Reshaping an antibody against a DUF982 protein

The target is a DUF982 domain-containing protein from Pseudomonadota: MADRPFRNPLLAKLDETSHYTIRSAWEGLEYLLRYWRGVENTSYRLAVHLCRDAVDGWTPPERAREALRRALDAAGLSIPNP

The starting binder is an antibody Fv: VH: QVQLQESGPGLVKPSETLSLTCTVSGGSINLKYEYLGWIRQPPGKGLEWIGSIDQDGRTFYNPSLKSRVTISVDTSKNQFSLKMNSMTAADTAVYYCARDELLFGFESRSGFSGLFEYWGQGTLVTVSS VL: QSALTQPPSVSGAPGQRVAISCTGSSANIGAGQAVHWYQQLPRTAPKLLIYGNNNRASGVPDRFSGSQSGTSASLVITGLQPEDEADYFCQSVDKSLRAYVFGTGTKVTVL

Structure prediction before any mutation:
Amino acid sequence: MADRPFRNPLLAKLDETSHYTIRSAWEGLEYLLRYWRGVENTSYRLAVHLCRDAVDGWTPPERAREALRRALDAAGLSIPNP
Amino acid sequence: QVQLQESGPGLVKPSETLSLTCTVSGGSINLKYEYLGWIRQPPGKGLEWIGSIDQDGRTFYNPSLKSRVTISVDTSKNQFSLKMNSMTAADTAVYYCARDELLFGFESRSGFSGLFEYWGQGTLVTVSS
Amino acid sequence: QSALTQPPSVSGAPGQRVAISCTGSSANIGAGQAVHWYQQLPRTAPKLLIYGNNNRASGVPDRFSGSQSGTSASLVITGLQPEDEADYFCQSVDKSLRAYVFGTGTKVTVL
């Protein structure tokens, strides 16, 4: 599988009562491209690009995870871990 | 349906610059989740990826061609352009634009990129004096 | 040197099975990068046939199948039909080159 997992998943809002557990750059792309409800600003675009680069094997998955975390936080879509 | 159409000259003189445009229309006109790739095929030969660009202008180039290639986007016209300097007879080929639609890969729920699902008809570019 | 190598040609009679190999390396298929397959009929643009190693694109008959093992991939056509006579290209991502790479291509001839 080309889809290497993050060391720790990210939790992201889908709606008011449900969430997406993002375990990899590929799942990050799915969330960003299918389920994103925030503003598509510079941090969003960077997250898309780095998640795609990680899927291609051109950047470490943890770099994509950090960009994704920042985009989620900036959009108010992150869910803290318990 | 998404449609891709290449346009540009069919004949280029040696040492001159090739300039091609790809117009994206139909279906999904929103280009924010897709990369446009340029791919060429010399007559009777295989396919070579030239480079790709997204609507934000982020480019990736085949390292073997990078020094001669510029790909650009005009989002107001849904157009992508290819410029290739210093053309030689070896650059005679059919040039295709093709669309790497990231959402297509997600329908399979498999982790892929570089997946060219939509292709233009291609345009033959001949390098001759 | 091509990053993905295919046999130049394969052939079979109608109804038979043919297989097309795509040999890569640890920098592409061996690194877990997916393999896509394209069919190119004469004087036409390539058409996506198989994606993500083994998923058929929309409208592709089930006699086409793909697989991957180690550093190589394979496209299999069962029940070979005259309309399958075409060129077939594999494609993957190469981590070392930072490039999308196509295989050398295989012409399938229906006897």
């Amino acid at each position: 599988m080309a889809d290497r997992p993050f060391r720790n998943p990210l939790l992201a809002k889908l709606d008011e009562t449900s969430h997406y557990t993002i375990r990899s750059a590929w799942e990050g792309l799915e969330y960003l491209l299918r389920y994103w409800r925030g503003v598509e600003n510079t941090s969003y675009r960077l997250a898309v690009h780095l998640c795609r680069d990680a899927v291609d094997g051109w950047t470490p998955p943890e770099r994509a995870r950090e960009a994704l975390r920042r985009a989620l936080d900036a959009a108010g879509l992150s869910i803290p871990n318990p | 349906q998404v449609q891709l159409q290449e346009s540009g000259p069919g004949l280029v003189k040696p040492s001159e610059t090739l300039s091609l445009t790809c117009t994206v229309s139909g279906g999904s006109i929103n280009l924010k989740y897709e990369y446009l790739g340029w791919i060429r095929q010399p007559p009777g030969k295989g396919l070579e990826w030239i480079g790709s660009i997204d609507q934000d202008g982020r480019t990736f180039y085949n390292p073997s061609l990078k020094s001669r290639v510029t790909i650009s986007v005009d989002t107001s016209k849904n157009q992508f352009s290819l410029k290739m300097n210093s053309m030689t007879a070896a650059d005679t080929a059919v040039y295709y634009c093709a669309r790497d639609e990231l959402l297509f890969g997600f329908e399979s729920r498999s982790g892929f990129s570089g997946l060219f699902e939509y292709w233009g008809q291609g345009t033959l570019v001949t390098v001759s004096s | 040197q091509s990053a993905l190598t295919q046999p130049p040609s394969v052939s079979g009679a109608p109804g038979q099975r043919v297989a097309i190999s795509c040999t890569g390396s640890s920098a592409n298929i061996g690194a877990g990068q997916a393999v896509h397959w394209y069919q190119q009929l004469p004087r036409t643009a390539p058409k996506l046939l198989i994606y993500g190693n083994n998923n058929r694109a929309s409208g592709v008959p089930d006699r086409f199948s793909g697989s991957q093992s180690g550093t190589s991939a394979s496209l299999v056509i069962t029940g070979l039909q005259p309309e399958d006579e075409a060129d077939y290209f594999c494609q993957s991502v190469d981590k070392s080159l930072r490039a999308y790479v196509f295989g050398t291509g295989t012409k399938v001839t229906v006897l």

The site spans a helical stretch from Trp26 to Arg34, another from Tyr44 to Asp56, and loop residues including Ala2, Glu40 and Trp58. Binder residues carry H: or L: for the heavy or light chain and are numbered sequentially along each, while target residues have no prefix. All structures and effects here are model predictions, untested by experiment.

The first mutant combines H:Gln55→Phe and H:Asp56→Glu, and it roughly ties with the starting design. Neither side chain at H:55 holds a steady contact. H:Glu56 keeps the aspartate's salt bridge to Arg45 and adds a hydrogen bond to His49, to no evident benefit. The starting design remains the current lead.

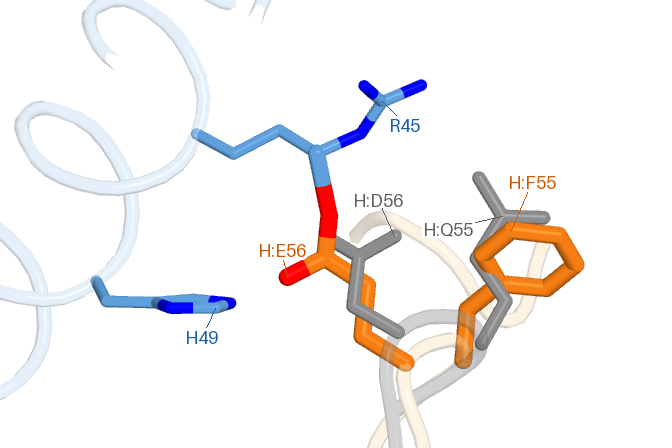
H:Asp56→Glu and H:Gln55→Phe near Arg45 and His49, with old side chains gray, new ones orange and target residues blue. The close-ups each come from a single predicted structure, whose polar contacts are dashed; some don't hold up in repeat predictions, and the text doesn't count them.

Pairing H:Gln55→Phe with H:Leu103→Arg gives a predicted gain. This time H:Phe55 rests against Val48, while H:Arg103 gives up the leucine's contact with Leu33 and only grazes Trp26. CDR-H3 also redistributes its contacts: H:Phe104 meets Glu30 and Arg34, H:Arg109 pairs with Glu27, and H:Phe106 leaves Trp26 and Leu29. This mutant cannot apportion the credit, and both substitutions enter the current lead.

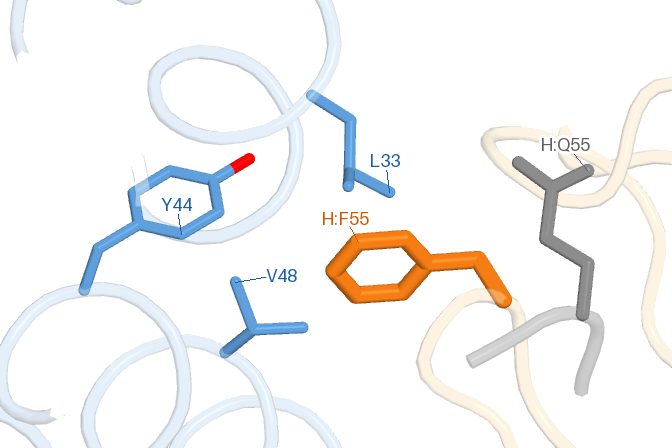
H:Gln55→Phe with Leu33, Tyr44 and Val48, the old binder overlaid on the new pose.

H:Phe55→Arg is inferior by the score and is dropped. The ring's contact with Val48 disappears, and the arginine merely brushes Glu40. A positive charge is probably a poor substitute on a nonpolar spot close to Arg45.

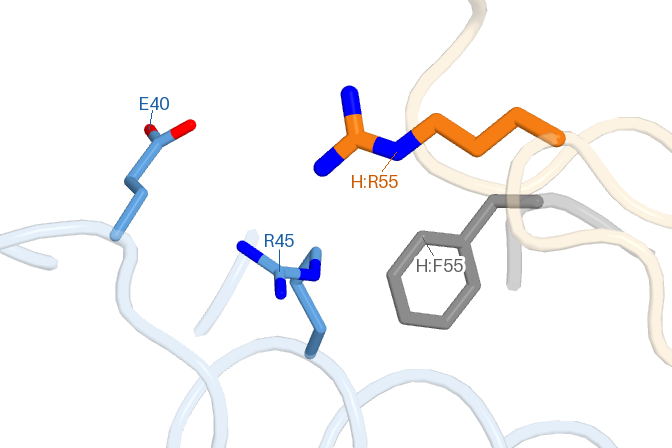
H:Phe55→Arg with Glu40 and Arg45, the old binder overlaid on the new pose.

In CDR-L1, L:Gln33→Tyr brings a predicted loss. Glutamine hydrogen-bonds to the backbone of Asp56, whereas tyrosine bonds to that of Gly57 and lies against Ala2 and Asp56. Nearby, L:Val93 loses Asp56 and L:Asp94 loses its backbone bond to Trp58, so the bulky ring may unsettle its neighbors. Glutamine stays.

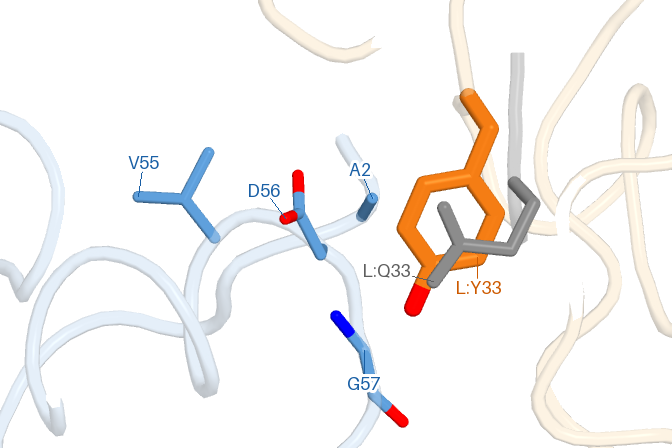
L:Gln33→Tyr beside Ala2, Val55, Asp56 and Gly57.

L:Arg98→Lys is also inferior to the current lead by the score. Both side chains lie against Trp58, but only arginine hydrogen-bonds to its backbone. Arginine is retained, its branched tip apparently offering something that charge alone does not.

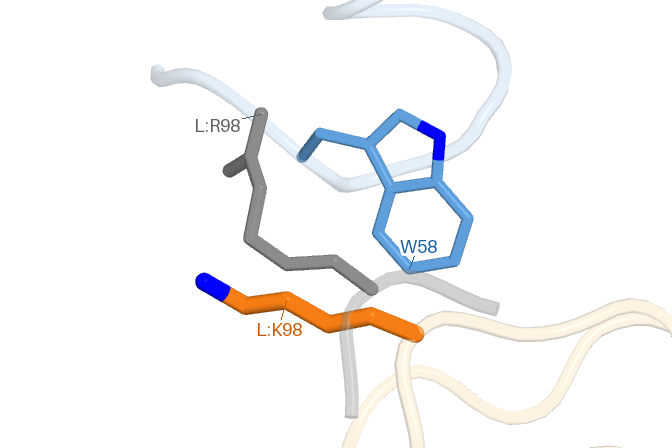
L:Arg98→Lys next to Trp58.

With H:Lys32→Leu in CDR-H1, the result is a predicted loss. Lysine touches Leu33 and forms a salt bridge with Glu40. Leucine instead settles against Tyr44 and Arg45, with a backbone hydrogen bond to His49. These contacts seem not to repay the missing charge pair, and lysine is kept.

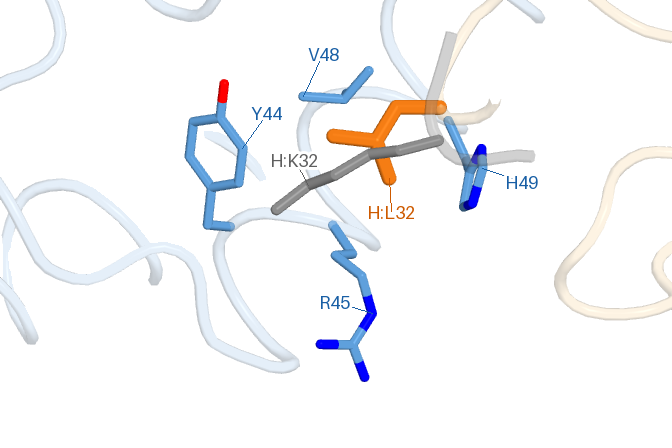
H:Lys32→Leu with Tyr44, Arg45, Val48 and His49, the old binder overlaid on the new pose.

L:Tyr100→Leu, in CDR-L3, is far inferior by the score and is discarded. The tyrosine hydrogen-bonds to Arg52 and Asp56 while its ring meets Trp58. Leucine has neither hydroxyl nor ring, which may explain the damage, though the mutant yields no reliable pose to inspect.

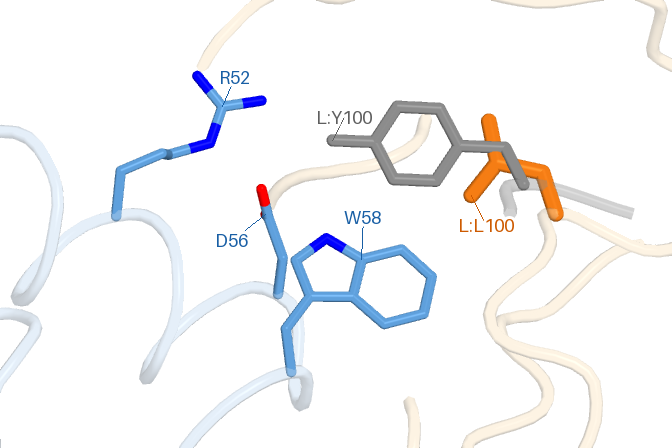
L:Tyr100→Leu with Arg52, Asp56 and Trp58.

H:Lys32→Val produces a predicted loss and is set aside. Valine contacts Tyr44, Arg45 and Val48 in place of Leu33 and Glu40. Two nonpolar replacements have now fared similarly, strengthening the inference that the salt bridge matters.

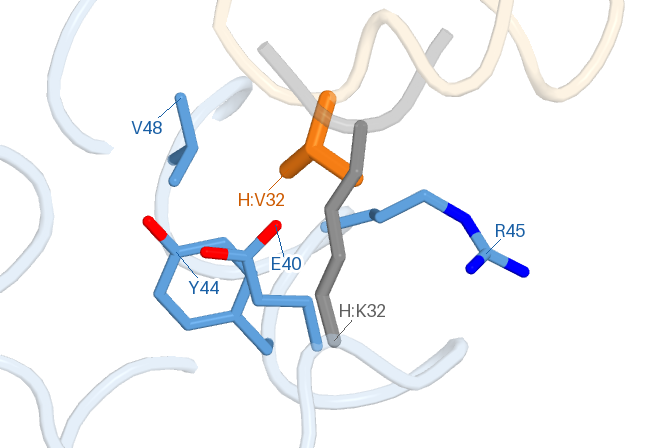
H:Lys32→Val with Glu40, Tyr44, Arg45 and Val48, the old binder overlaid on the new pose.

In CDR-H2, H:Asp54→Glu is superior by the score and joins the current lead. Aspartate makes only glancing contact with His49, but glutamate lies against Arg52 and forms a salt bridge with it. One extra methylene appears to bring the same charge within reach of a partner. Next door, H:Phe55 adds a contact with Arg45, although the H:Arg109 bridge to Glu27 lapses.

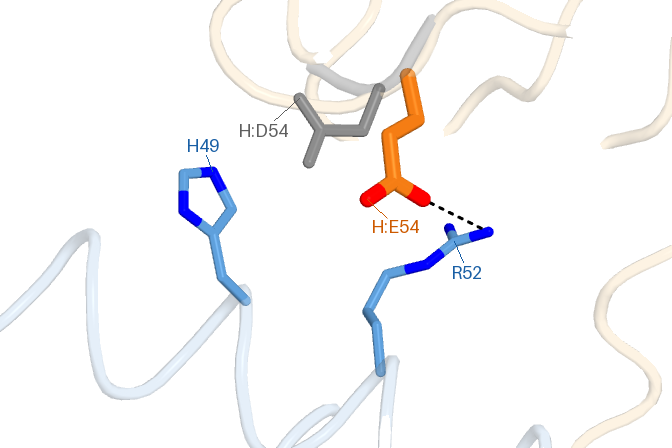
H:Asp54→Glu near His49 and Arg52.

Reverting with H:Phe55→Gln causes a large predicted loss. Phenylalanine by now covers Tyr44, Arg45 and Val48. Glutamine keeps only Val48, and H:Asp56 loses its salt bridge to Arg45. This single substitution isolates the value of the ring in the current lead, where it stays and probably steadies the neighboring charge pair too.

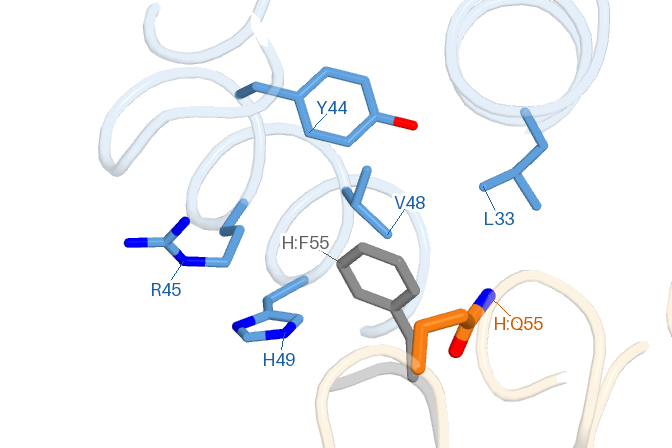
H:Phe55→Gln with Leu33, Tyr44, Arg45, Val48 and His49.

The double mutant H:Phe55→Glu and H:Phe104→Gln is far inferior by the score and goes no further. It removes one ring from Tyr44, Arg45 and Val48, and another from Trp26, Leu29, Glu30, Leu33 and Arg34. No dependable pose emerges. Polar groups plausibly cover these surfaces poorly, but the two effects cannot be separated.

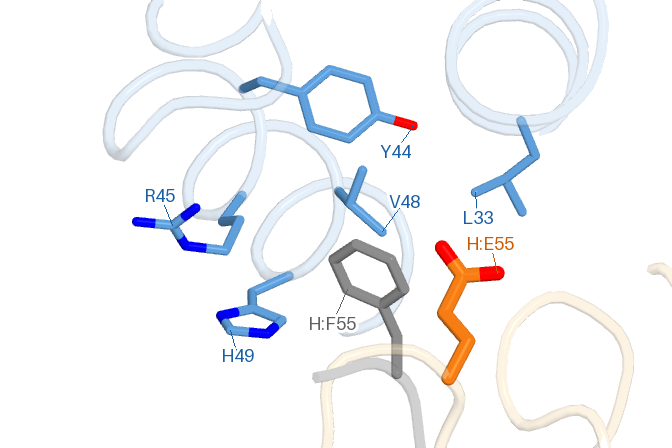
H:Phe55→Glu with Leu33, Tyr44, Arg45, Val48 and His49, the mutant overlaid on the earlier design's pose.

Combining H:Phe104→Glu with L:Arg98→His gives a large predicted loss, and neither is kept. The pose is again uncertain. Glutamate would bring a negative charge to a partly nonpolar patch containing Glu30, while histidine replaces the long side chain lying on Trp58. Either or both could be responsible.

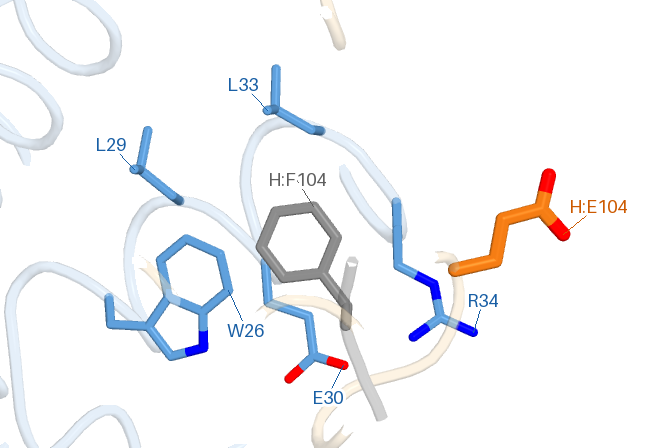
H:Phe104→Glu with Trp26, Leu29, Glu30, Leu33 and Arg34, the mutant overlaid on the earlier design's pose.

H:Arg58→Tyr proves far inferior by the score. Arginine forms a salt bridge with Asp53, lies against His49 and hydrogen-bonds to its backbone. Tyrosine preserves only the packing. The pose shifts, taking H:Phe55 off Tyr44 and Val48 and separating H:Asp56 from Arg45. The arginine, which is retained, seems to anchor the whole loop.

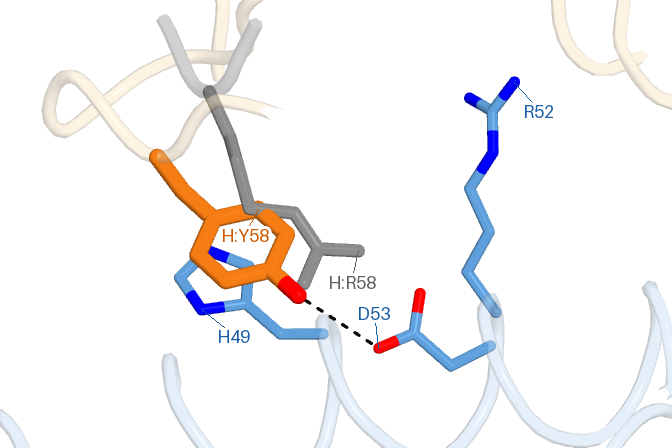
H:Arg58→Tyr beside His49, Arg52 and Asp53.

H:Tyr35→Arg, in CDR-H1, delivers a predicted gain and is carried forward. Tyrosine simply rests on Arg52, whereas arginine forms a salt bridge with Asp56, and L:Tyr100 gives up its contacts with that aspartate. The new charge sits close to Arg52, but the bridge apparently outweighs the repulsion, perhaps helped by the negative charge of H:Glu54.

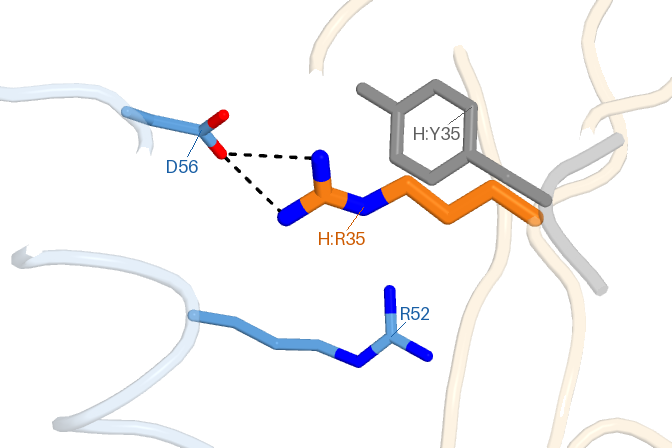
H:Tyr35→Arg with Arg52 and Asp56.

H:Phe106→Leu leaves the score essentially unchanged, so the current lead stands. In that design H:Phe106 is the ring covering Trp26, Leu29, Glu30, Leu33 and Arg34. Leucine makes no lasting contact, but H:Phe104 moves onto Trp26, Glu30 and Leu33. The two phenylalanines seem able to stand in for each other.

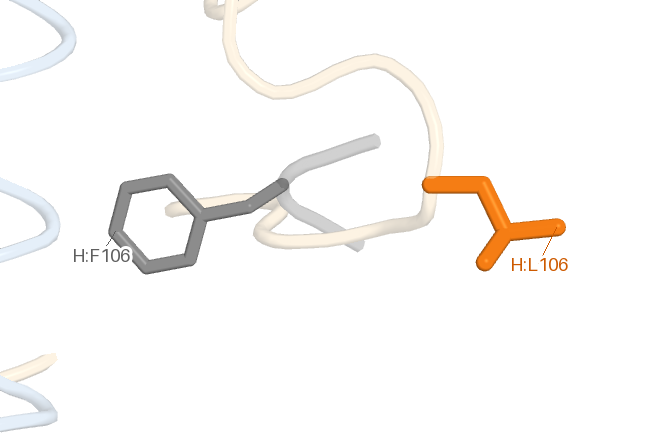
H:Phe106→Leu, with the old binder overlaid on the new pose.

In CDR-L3, L:Asp94→Arg is superior by the score and is adopted. Aspartate only skims Trp58, while the new residue hydrogen-bonds to it through its own backbone. H:Arg35 also reaches Trp58, and H:Phe104 takes over Trp26 and Leu29 from H:Phe106. A backbone bond does not require arginine, so the contacts leave the side chain's contribution unexplained.

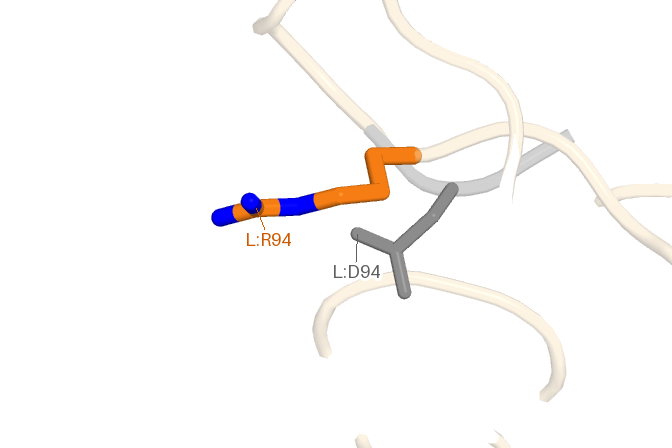
Close-up of L:Asp94→Arg.

The best design overall shows a large predicted gain over the start and has a confidently modelled interface. It carries H:Tyr35→Arg, H:Asp54→Glu, H:Gln55→Phe, H:Leu103→Arg and L:Asp94→Arg: VH: QVQLQESGPGLVKPSETLSLTCTVSGGSINLKYERLGWIRQPPGKGLEWIGSIEFDGRTFYNPSLKSRVTISVDTSKNQFSLKMNSMTAADTAVYYCARDELRFGFESRSGFSGLFEYWGQGTLVTVSS VL: QSALTQPPSVSGAPGQRVAISCTGSSANIGAGQAVHWYQQLPRTAPKLLIYGNNNRASGVPDRFSGSQSGTSASLVITGLQPEDEADYFCQSVRKSLRAYVFGTGTKVTVL

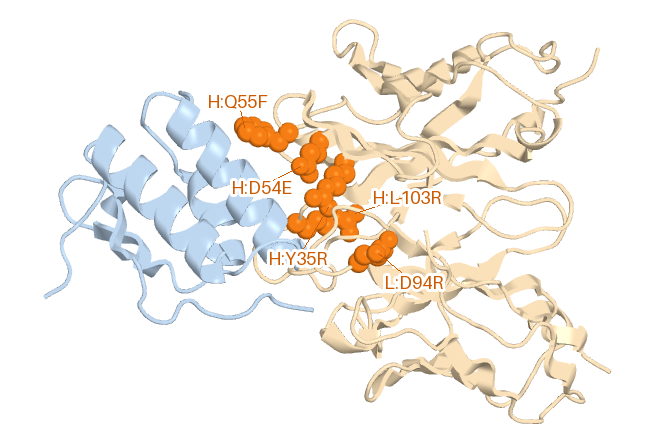
The final complex, with the target pale blue, the binder pale orange and side chains that differ from the start as orange spheres.

For this target, the predictions favor aromatic cover on two surfaces: phenylalanine at H:55 over Tyr44, Arg45, Val48 and His49, and a CDR-H3 phenylalanine, here H:104, over the helix from Trp26 to Arg34. They also favor matched charges with enough reach. H:Lys32 meets Glu40, H:Arg35 meets Asp56 and H:Arg58 meets Asp53, while H:Glu54 pairs with Arg52 and an acid at H:56 with Arg45. Around Trp58, the preferred light-chain residues are tyrosine at L:100, arginine at L:98 and, for less clear reasons, arginine at L:94.

The predictions argue against polar or charged residues at H:55, a bulky ring at L:33, and leucine in place of L:Tyr100. They also discourage trading the salt bridges of H:Lys32 or H:Arg58 for packing, even when the replacement finds new residues to touch.